# Mutations in a minibinder against a bacterial MPN domain-containing protein

The target is a bacterial MPN domain-containing protein.

Target sequence: MAIELPQQQIERIREHGQETYPNECCGVLLGKEQDGRKVVLEILPLKNARDDSPRNRFLILPEDILHSDREARRRGLEIVGFYHSHPDHPARPSEFDREHAWPWYTYLILAVEKGHPKELTAWLLSDGRSFFPEEMRIAGDGNTKQISSTPSGSSSAATL

Starting binder sequence: SAFRDAYKRAARNFVDFLDVARRYQAADDKTALYREAIAMARRQLNKEERAGSDPAAVRRTRATLNRVNGMGTDASASELISLYQGIVSIISN

Backbone model:
Amino acid sequence: MAIELPQQQIERIREHGQETYPNECCGVLLGKEQDGRKVVLEILPLKNARDDSPRNRFLILPEDILHSDREARRRGLEIVGFYHSHPDHPARPSEFDREHAWPWYTYLILAVEKGHPKELTAWLLSDGRSFFPEEMRIAGDGNTKQISSTPSGSSSAATL
Amino acid sequence: SAFRDAYKRAARNFVDFLDVARRYQAADDKTALYREAIAMARRQLNKEERAGSDPAAVRRTRATLNRVNGMGTDASASELISLYQGIVSIISN
């Protein structure tokens, strides 16, 4: 299983995480899925509607999901996953993330350390509700390359 | 694979269920939307049972469905959403 993202969308996610630091950012991944392969074509950044929680809030509010689904359909796309940032914490799923995740969706997590975007990782919820790393690839000409993340200026995603 | 396809269908069905639950929350007369939400939940749970999902989890979840159904329109939209999330979680076990 792999998720493909255009580099420009990765940079938009990184910019969003930087803009909201020290608060979490979140958003929706819009794209298409065929034969277990997800291709992200757009992102839909979400406004943090709850500024009263200092916790790592996983933002899947029904209103946000419904708005995002309507927007995806309007664009001829579907929701394929979500992203959020971890200010000053690793790009690894928390227990809260695991408890609130849905199967099939890809979850992207961006680490933002002291206001600087770092690693971006991709995860799937498996049987038994454990997150497993998903390979992230830059969307290209139909030949997908395995891409490892590096923290120093790379816009490519980490693969475990 | 059939496993991956079932997950995708469950995710799409969840979005449809959220729409019903939000309309239920906003409605003055909740009866039809309540019945629709319960029917959707029952259909999804029946799919999990037919797919060979964990029988104990199915039994526990059906007991929850029956309890929420017994509340009638006293059930909150949040309770309906939690019920449906619990049903879909059986797939991932």

All structures and binding effects described here are computed, not measured.

1. What does p.Ala11Met do in the binder's first helix? It ranks lower than the starting design, which remains the baseline. Ala11 rests against target Tyr105, while the methionine variant has no reliably predicted pose. The longer side chain may be hard to accommodate here.

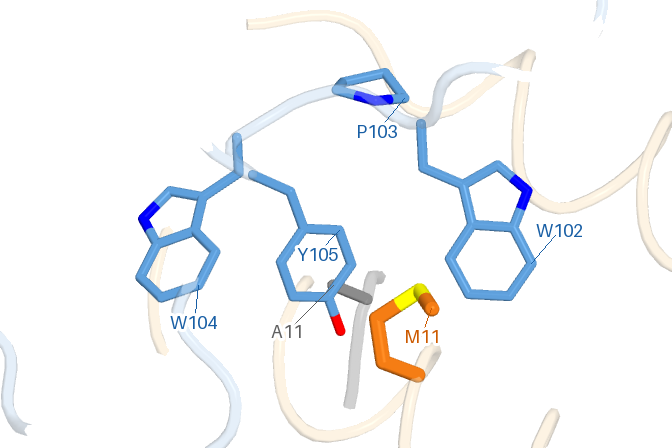
The p.Ala11Met site, with the old side chain in gray, the new in orange, and target Trp102, Pro103, Trp104 and Tyr105 in blue. Each close-up shows one of several predicted models, with close polar atoms joined by dashes; the text goes by what most predictions agree on, which may be fewer bonds.

2. How does p.Ala11Ile fare at the same position? It comes out far behind in the prediction. The alanine's contact with target Tyr105 again gives way to an uncertain pose. Isoleucine branches close to the backbone, which may suit both the helix and this spot poorly.

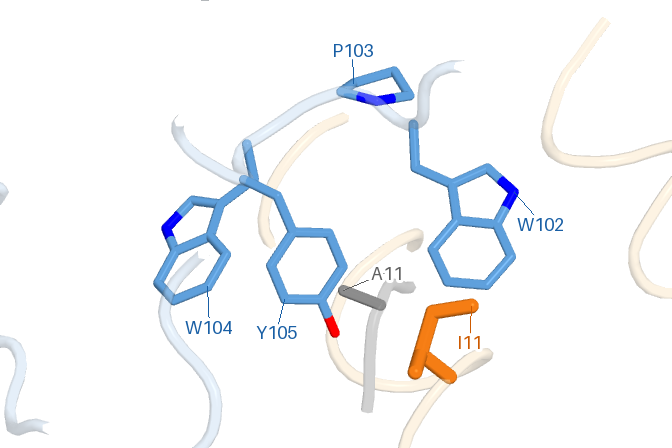
Mutation p.Ala11Ile beside target Trp102, Pro103, Trp104 and Tyr105.

3. Does adding a hydroxyl through p.Phe3Tyr, early in helix 1, matter? The variant ranks about level and is not kept. Neither ring touches the target consistently. A salt bridge appears between binder Asp19 and target Arg70, without evident benefit.

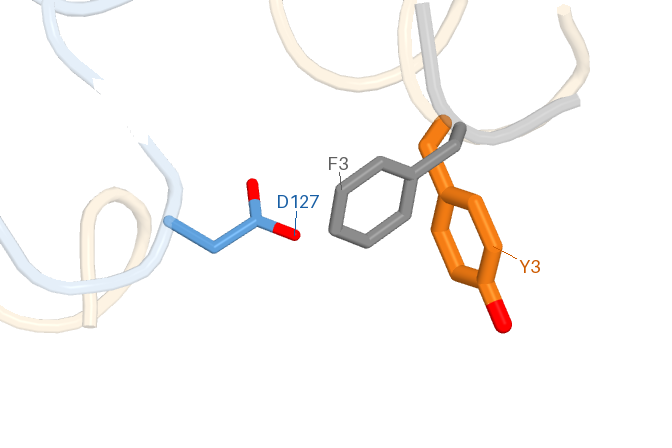
Mutation p.Phe3Tyr with target Asp127.

4. What follows from p.Tyr7Trp + p.Arg12Asn + p.Ser89Gln, spanning helices 1 and 4? The result is far inferior by the score. In the baseline, Tyr7 lies against target Pro103 and Trp104 and hydrogen-bonds to Asp127; binder Arg12 has no lasting contact, and Ser89 only grazes target Arg129. The variant cannot be placed with confidence. Losing Tyr7 is a plausible cause, but this step does not separate the mutations.

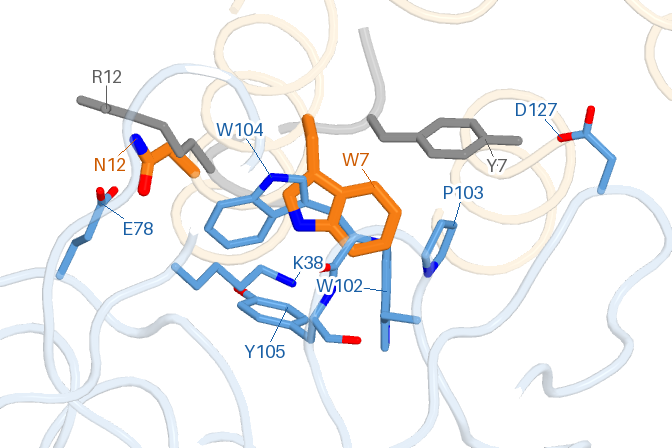
Mutations p.Tyr7Trp + p.Arg12Asn overlaid on the earlier pose, with target residues including Pro103, Trp104 and Asp127.

5. How does a positive charge from p.Phe3Lys affect the design? It ranks higher and becomes the baseline. Phe3 has no stable partner, whereas Lys3 just reaches target Asp127. Attraction to that acidic loop residue may help, though so faint a contact explains little.

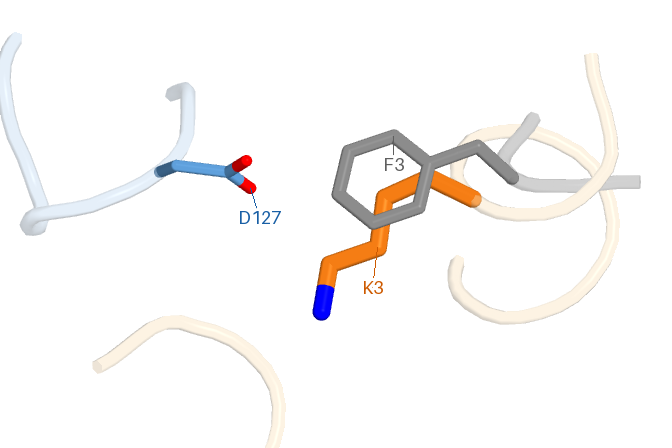
Mutation p.Phe3Lys with target Asp127.

6. With Lys3 in the binder, where does p.Ala11Met rank? It comes out behind, so alanine stays. Methionine keeps the contact with target Tyr105 and adds Trp102. However, binder Tyr7 loses target Trp104, and binder Arg4 moves from target Met1 and Gly36 to Trp104. The extra bulk seems to unsettle neighboring contacts.

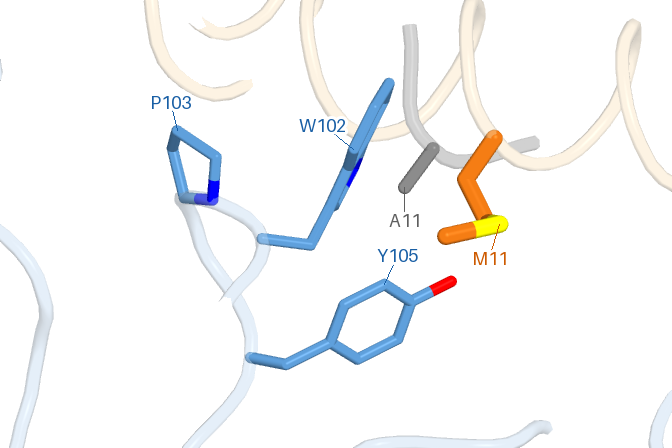
Mutation p.Ala11Met among target Trp102, Pro103 and Tyr105.

7. What is the effect of p.Phe14Tyr + p.Arg22Glu + p.Ser92Lys? The combination is superior by the score and is carried forward. In helix 1, either ring at position 14 meets target Trp102. Binder position 22 stays against target Leu66, but its reversed charge trades a salt bridge with Glu63 for one with Arg70. In helix 4, Ser92 hydrogen-bonds to target Gly128 and Arg129; Lys92 has a backbone hydrogen bond to Arg129, lies against target Trp102 and bonds to the backbone of target His100. Binder Ala10 and Ala11 also gain contact with Trp102, while binder Tyr7 loses target Trp104 and Asp127. Fuller enclosure of Trp102 may help, but no single mutation can take the credit.

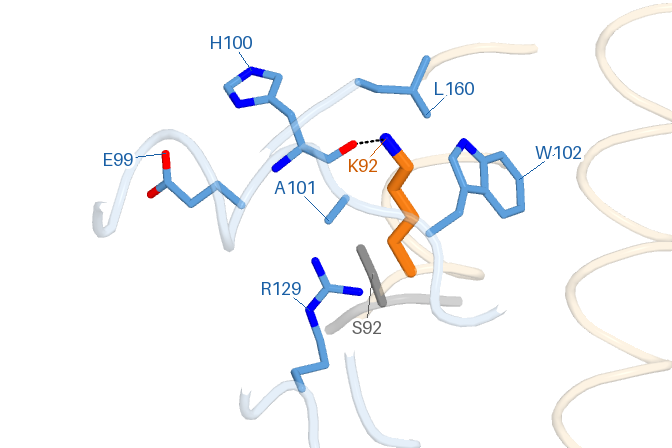
Mutation p.Ser92Lys, with the old binder overlaid on the new pose, near target His100, Trp102 and Arg129.

8. How does an aromatic ring from p.Lys92Tyr compare? It ranks lower, and lysine stays. Tyr92 touches target Trp102 and Pro103 but lacks the bond to the His100 backbone, and binder Ala10 loses Trp102. These losses may contribute, or the large ring may simply fit less well than a flexible chain.

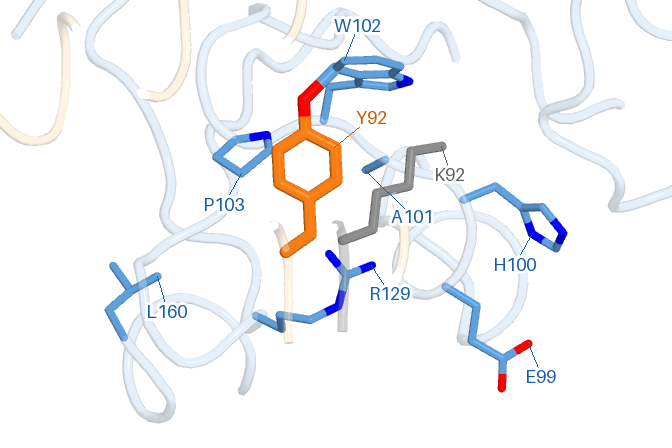
Mutation p.Lys92Tyr near target His100, Trp102, Pro103 and Arg129.

9. What does p.Ala11Met do on the baseline from step 7? It comes out ahead in the prediction and is kept. Like the alanine it replaces, Met11 touches target Trp102 and Tyr105. Elsewhere, binder Ile81 reaches target Pro62, and binder Asn93 hydrogen-bonds to target Arg129. Given steps 1 and 6, the mutations of step 7 probably seat the binder so that methionine can fill space between the aromatic rings.

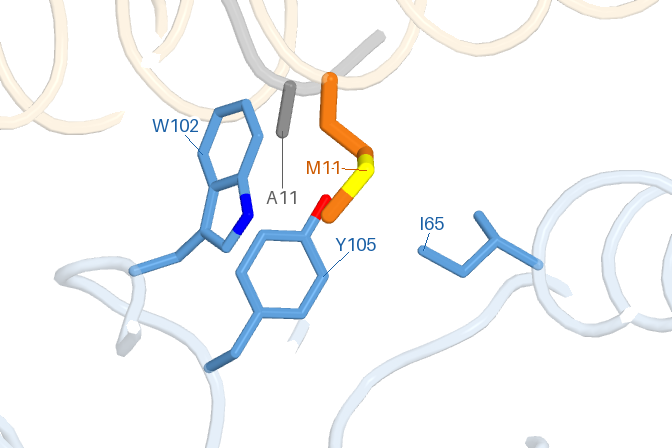
Mutation p.Ala11Met among target Ile65, Trp102 and Tyr105.

10. Where does p.Tyr7Phe + p.Val15Asn + p.Asp19Glu, all in helix 1, leave the design? It ranks far lower. Phe7 adds target Trp102 and Trp104 to its Pro103 contact, Asn15 adds a hydrogen bond to valine's partner, target Asp69, and Glu19 preserves the salt bridge to target Arg70. Only the contact between binder Ala10 and target Trp102 disappears, so the contacts do not explain so large a drop. Asparagine's weak preference for helices may contribute.

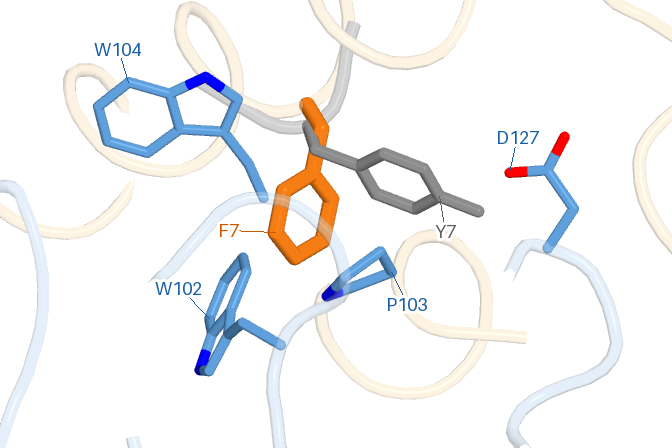
Mutation p.Tyr7Phe beside target Trp102, Pro103, Trp104 and Asp127.

11. What happens when p.Asp19Leu removes a charge from helix 1? The variant is inferior by the score. It exchanges a salt bridge with target Arg70 for nonpolar contact with Leu66, suggesting that the charge pair is worth more on this part of the target helix.

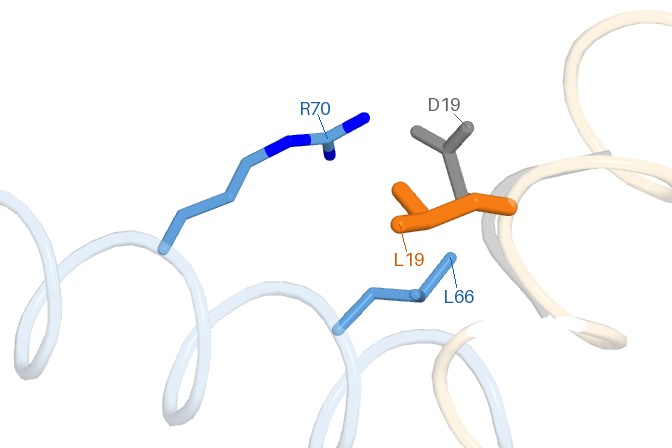
Mutation p.Asp19Leu with target Leu66 and Arg70.

12. How does helix 1 respond to p.Met11Ile + p.Leu18Val + p.Glu22Asn? The design comes out far behind the baseline. Ile11 still meets target Trp102 and Tyr105. The shorter Val18 keeps target Pro62 and Leu66 but loses Ile65, which binder Tyr14 and Val15 now touch. Asn22 only brushes Leu66, giving up the hydrogen bond to target His67 and the salt bridge to Arg70. Lost reach, lost charge and branching at position 11 could each contribute.

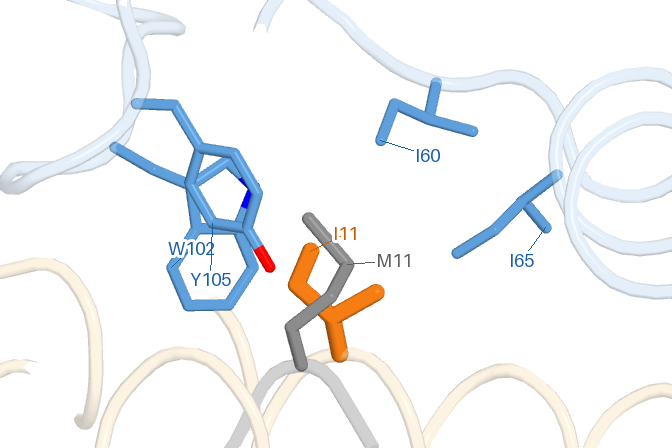
Mutation p.Met11Ile among target Ile60, Ile65, Trp102 and Tyr105.

13. What does restoring the starting residue with p.Lys3Phe do? The ranking hardly moves, and the baseline keeps lysine. Phe3 gives up the contact with target Asp127, so the advantage seen in step 5 apparently depends on the rest of the interface.

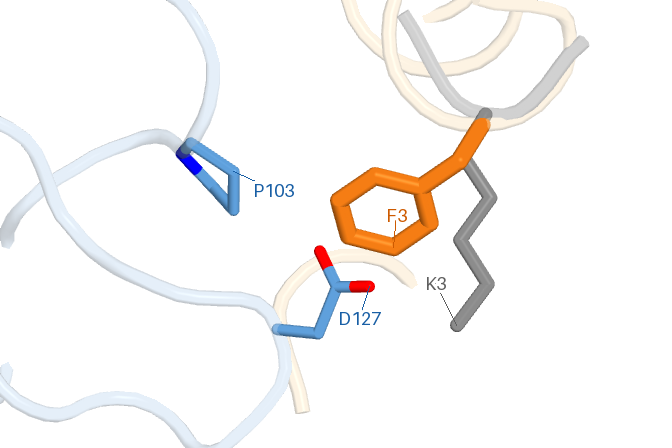
Mutation p.Lys3Phe with target Pro103 and Asp127.

14. How does p.Lys3Phe + p.Gln44Ala + p.Asn69Asp compare? It comes out about even and is not adopted. Here Phe3 touches target Asp127, as lysine does. Binder positions 44 and 69, in helices 2 and 3, make no persistent target contact before or after, which fits the neutral result.

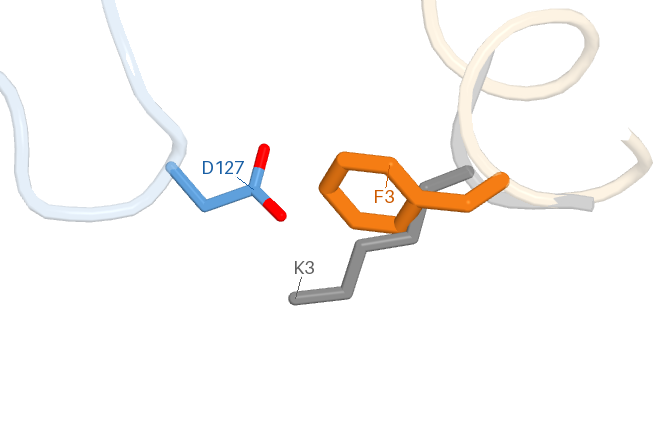
The p.Lys3Phe site with target Asp127.

15. And what of p.Lys3Tyr? It roughly ties with the baseline, which is retained. Tyrosine lies against target Asp127 just as lysine does, again suggesting that this binder does not need a charge there.

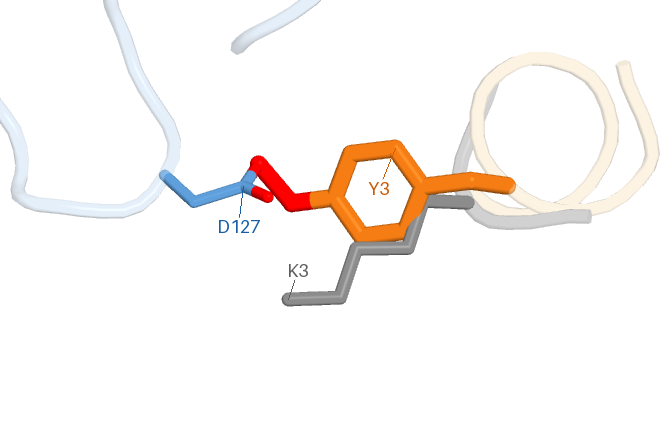
Mutation p.Lys3Tyr with target Asp127.

16. What does p.Lys92His change in helix 4? The rank stays much the same, and lysine is kept. His92 touches target Trp102 and Pro103 without bonding to the His100 backbone. Binder Ala10 loses target Trp102 and binder Asn93 loses its bond to target Arg129, while binder Tyr7 regains target Trp104. Histidine shares the losses of step 8 without the penalty, so tyrosine's size may be the better explanation there.

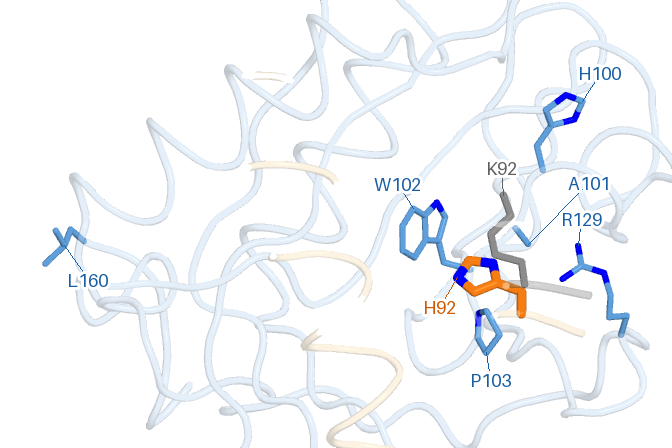
Mutation p.Lys92His near target His100, Trp102, Pro103 and Arg129.

The best design overall is the baseline from step 9, carrying p.Phe3Lys + p.Ala11Met + p.Phe14Tyr + p.Arg22Glu + p.Ser92Lys. It ranks far higher than the start, and its interface is predicted with confidence.

Final binder sequence: SAKRDAYKRAMRNYVDFLDVAERYQAADDKTALYREAIAMARRQLNKEERAGSDPAAVRRTRATLNRVNGMGTDASASELISLYQGIVSIIKN

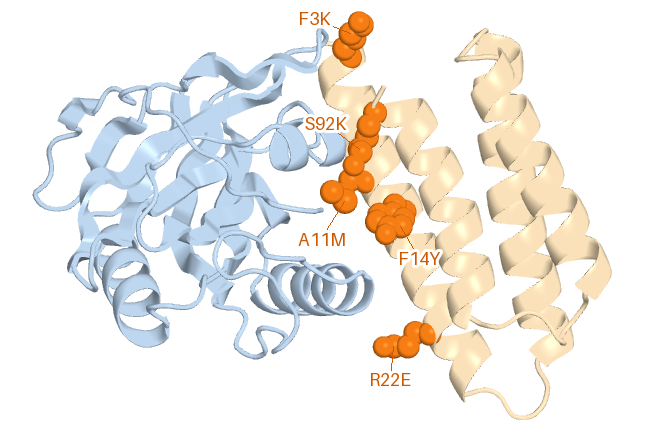
The final complex, with the target in pale blue, the binder in pale orange and side chains that differ from the start as orange spheres.

The predictions favor a binder whose first and fourth helices surround the target's aromatic loop, from Trp102 to Tyr105. Binder Ala10, Met11, Val88 and Lys92 gather around Trp102, and binder Tyr7 covers Pro103. Methionine is favored at position 11 only once the mutations of step 7 are present; before that, alanine is preferred. Position 92 accepts lysine or histidine, and position 3 ends up tolerating lysine or an aromatic ring.

Along the target helix, the favored design sets a full-length Leu18 against target Pro62, Ile65 and Leu66, with Val15 on target Asp69. Complementary charges border these contacts: binder Asp19 and Glu22 pair with target Arg70, binder Arg12 with target Asp69, and binder Arg4 and Lys8 with target Glu33, Lys8 also reaching Glu78. The predictions disfavor isoleucine at binder position 11, leucine at 19 and tyrosine at 92. Replacing Tyr7, shortening Leu18 or placing asparagine at 15 or 22 also warrants caution, although those mutations rank lower as parts of combinations and are never tested alone.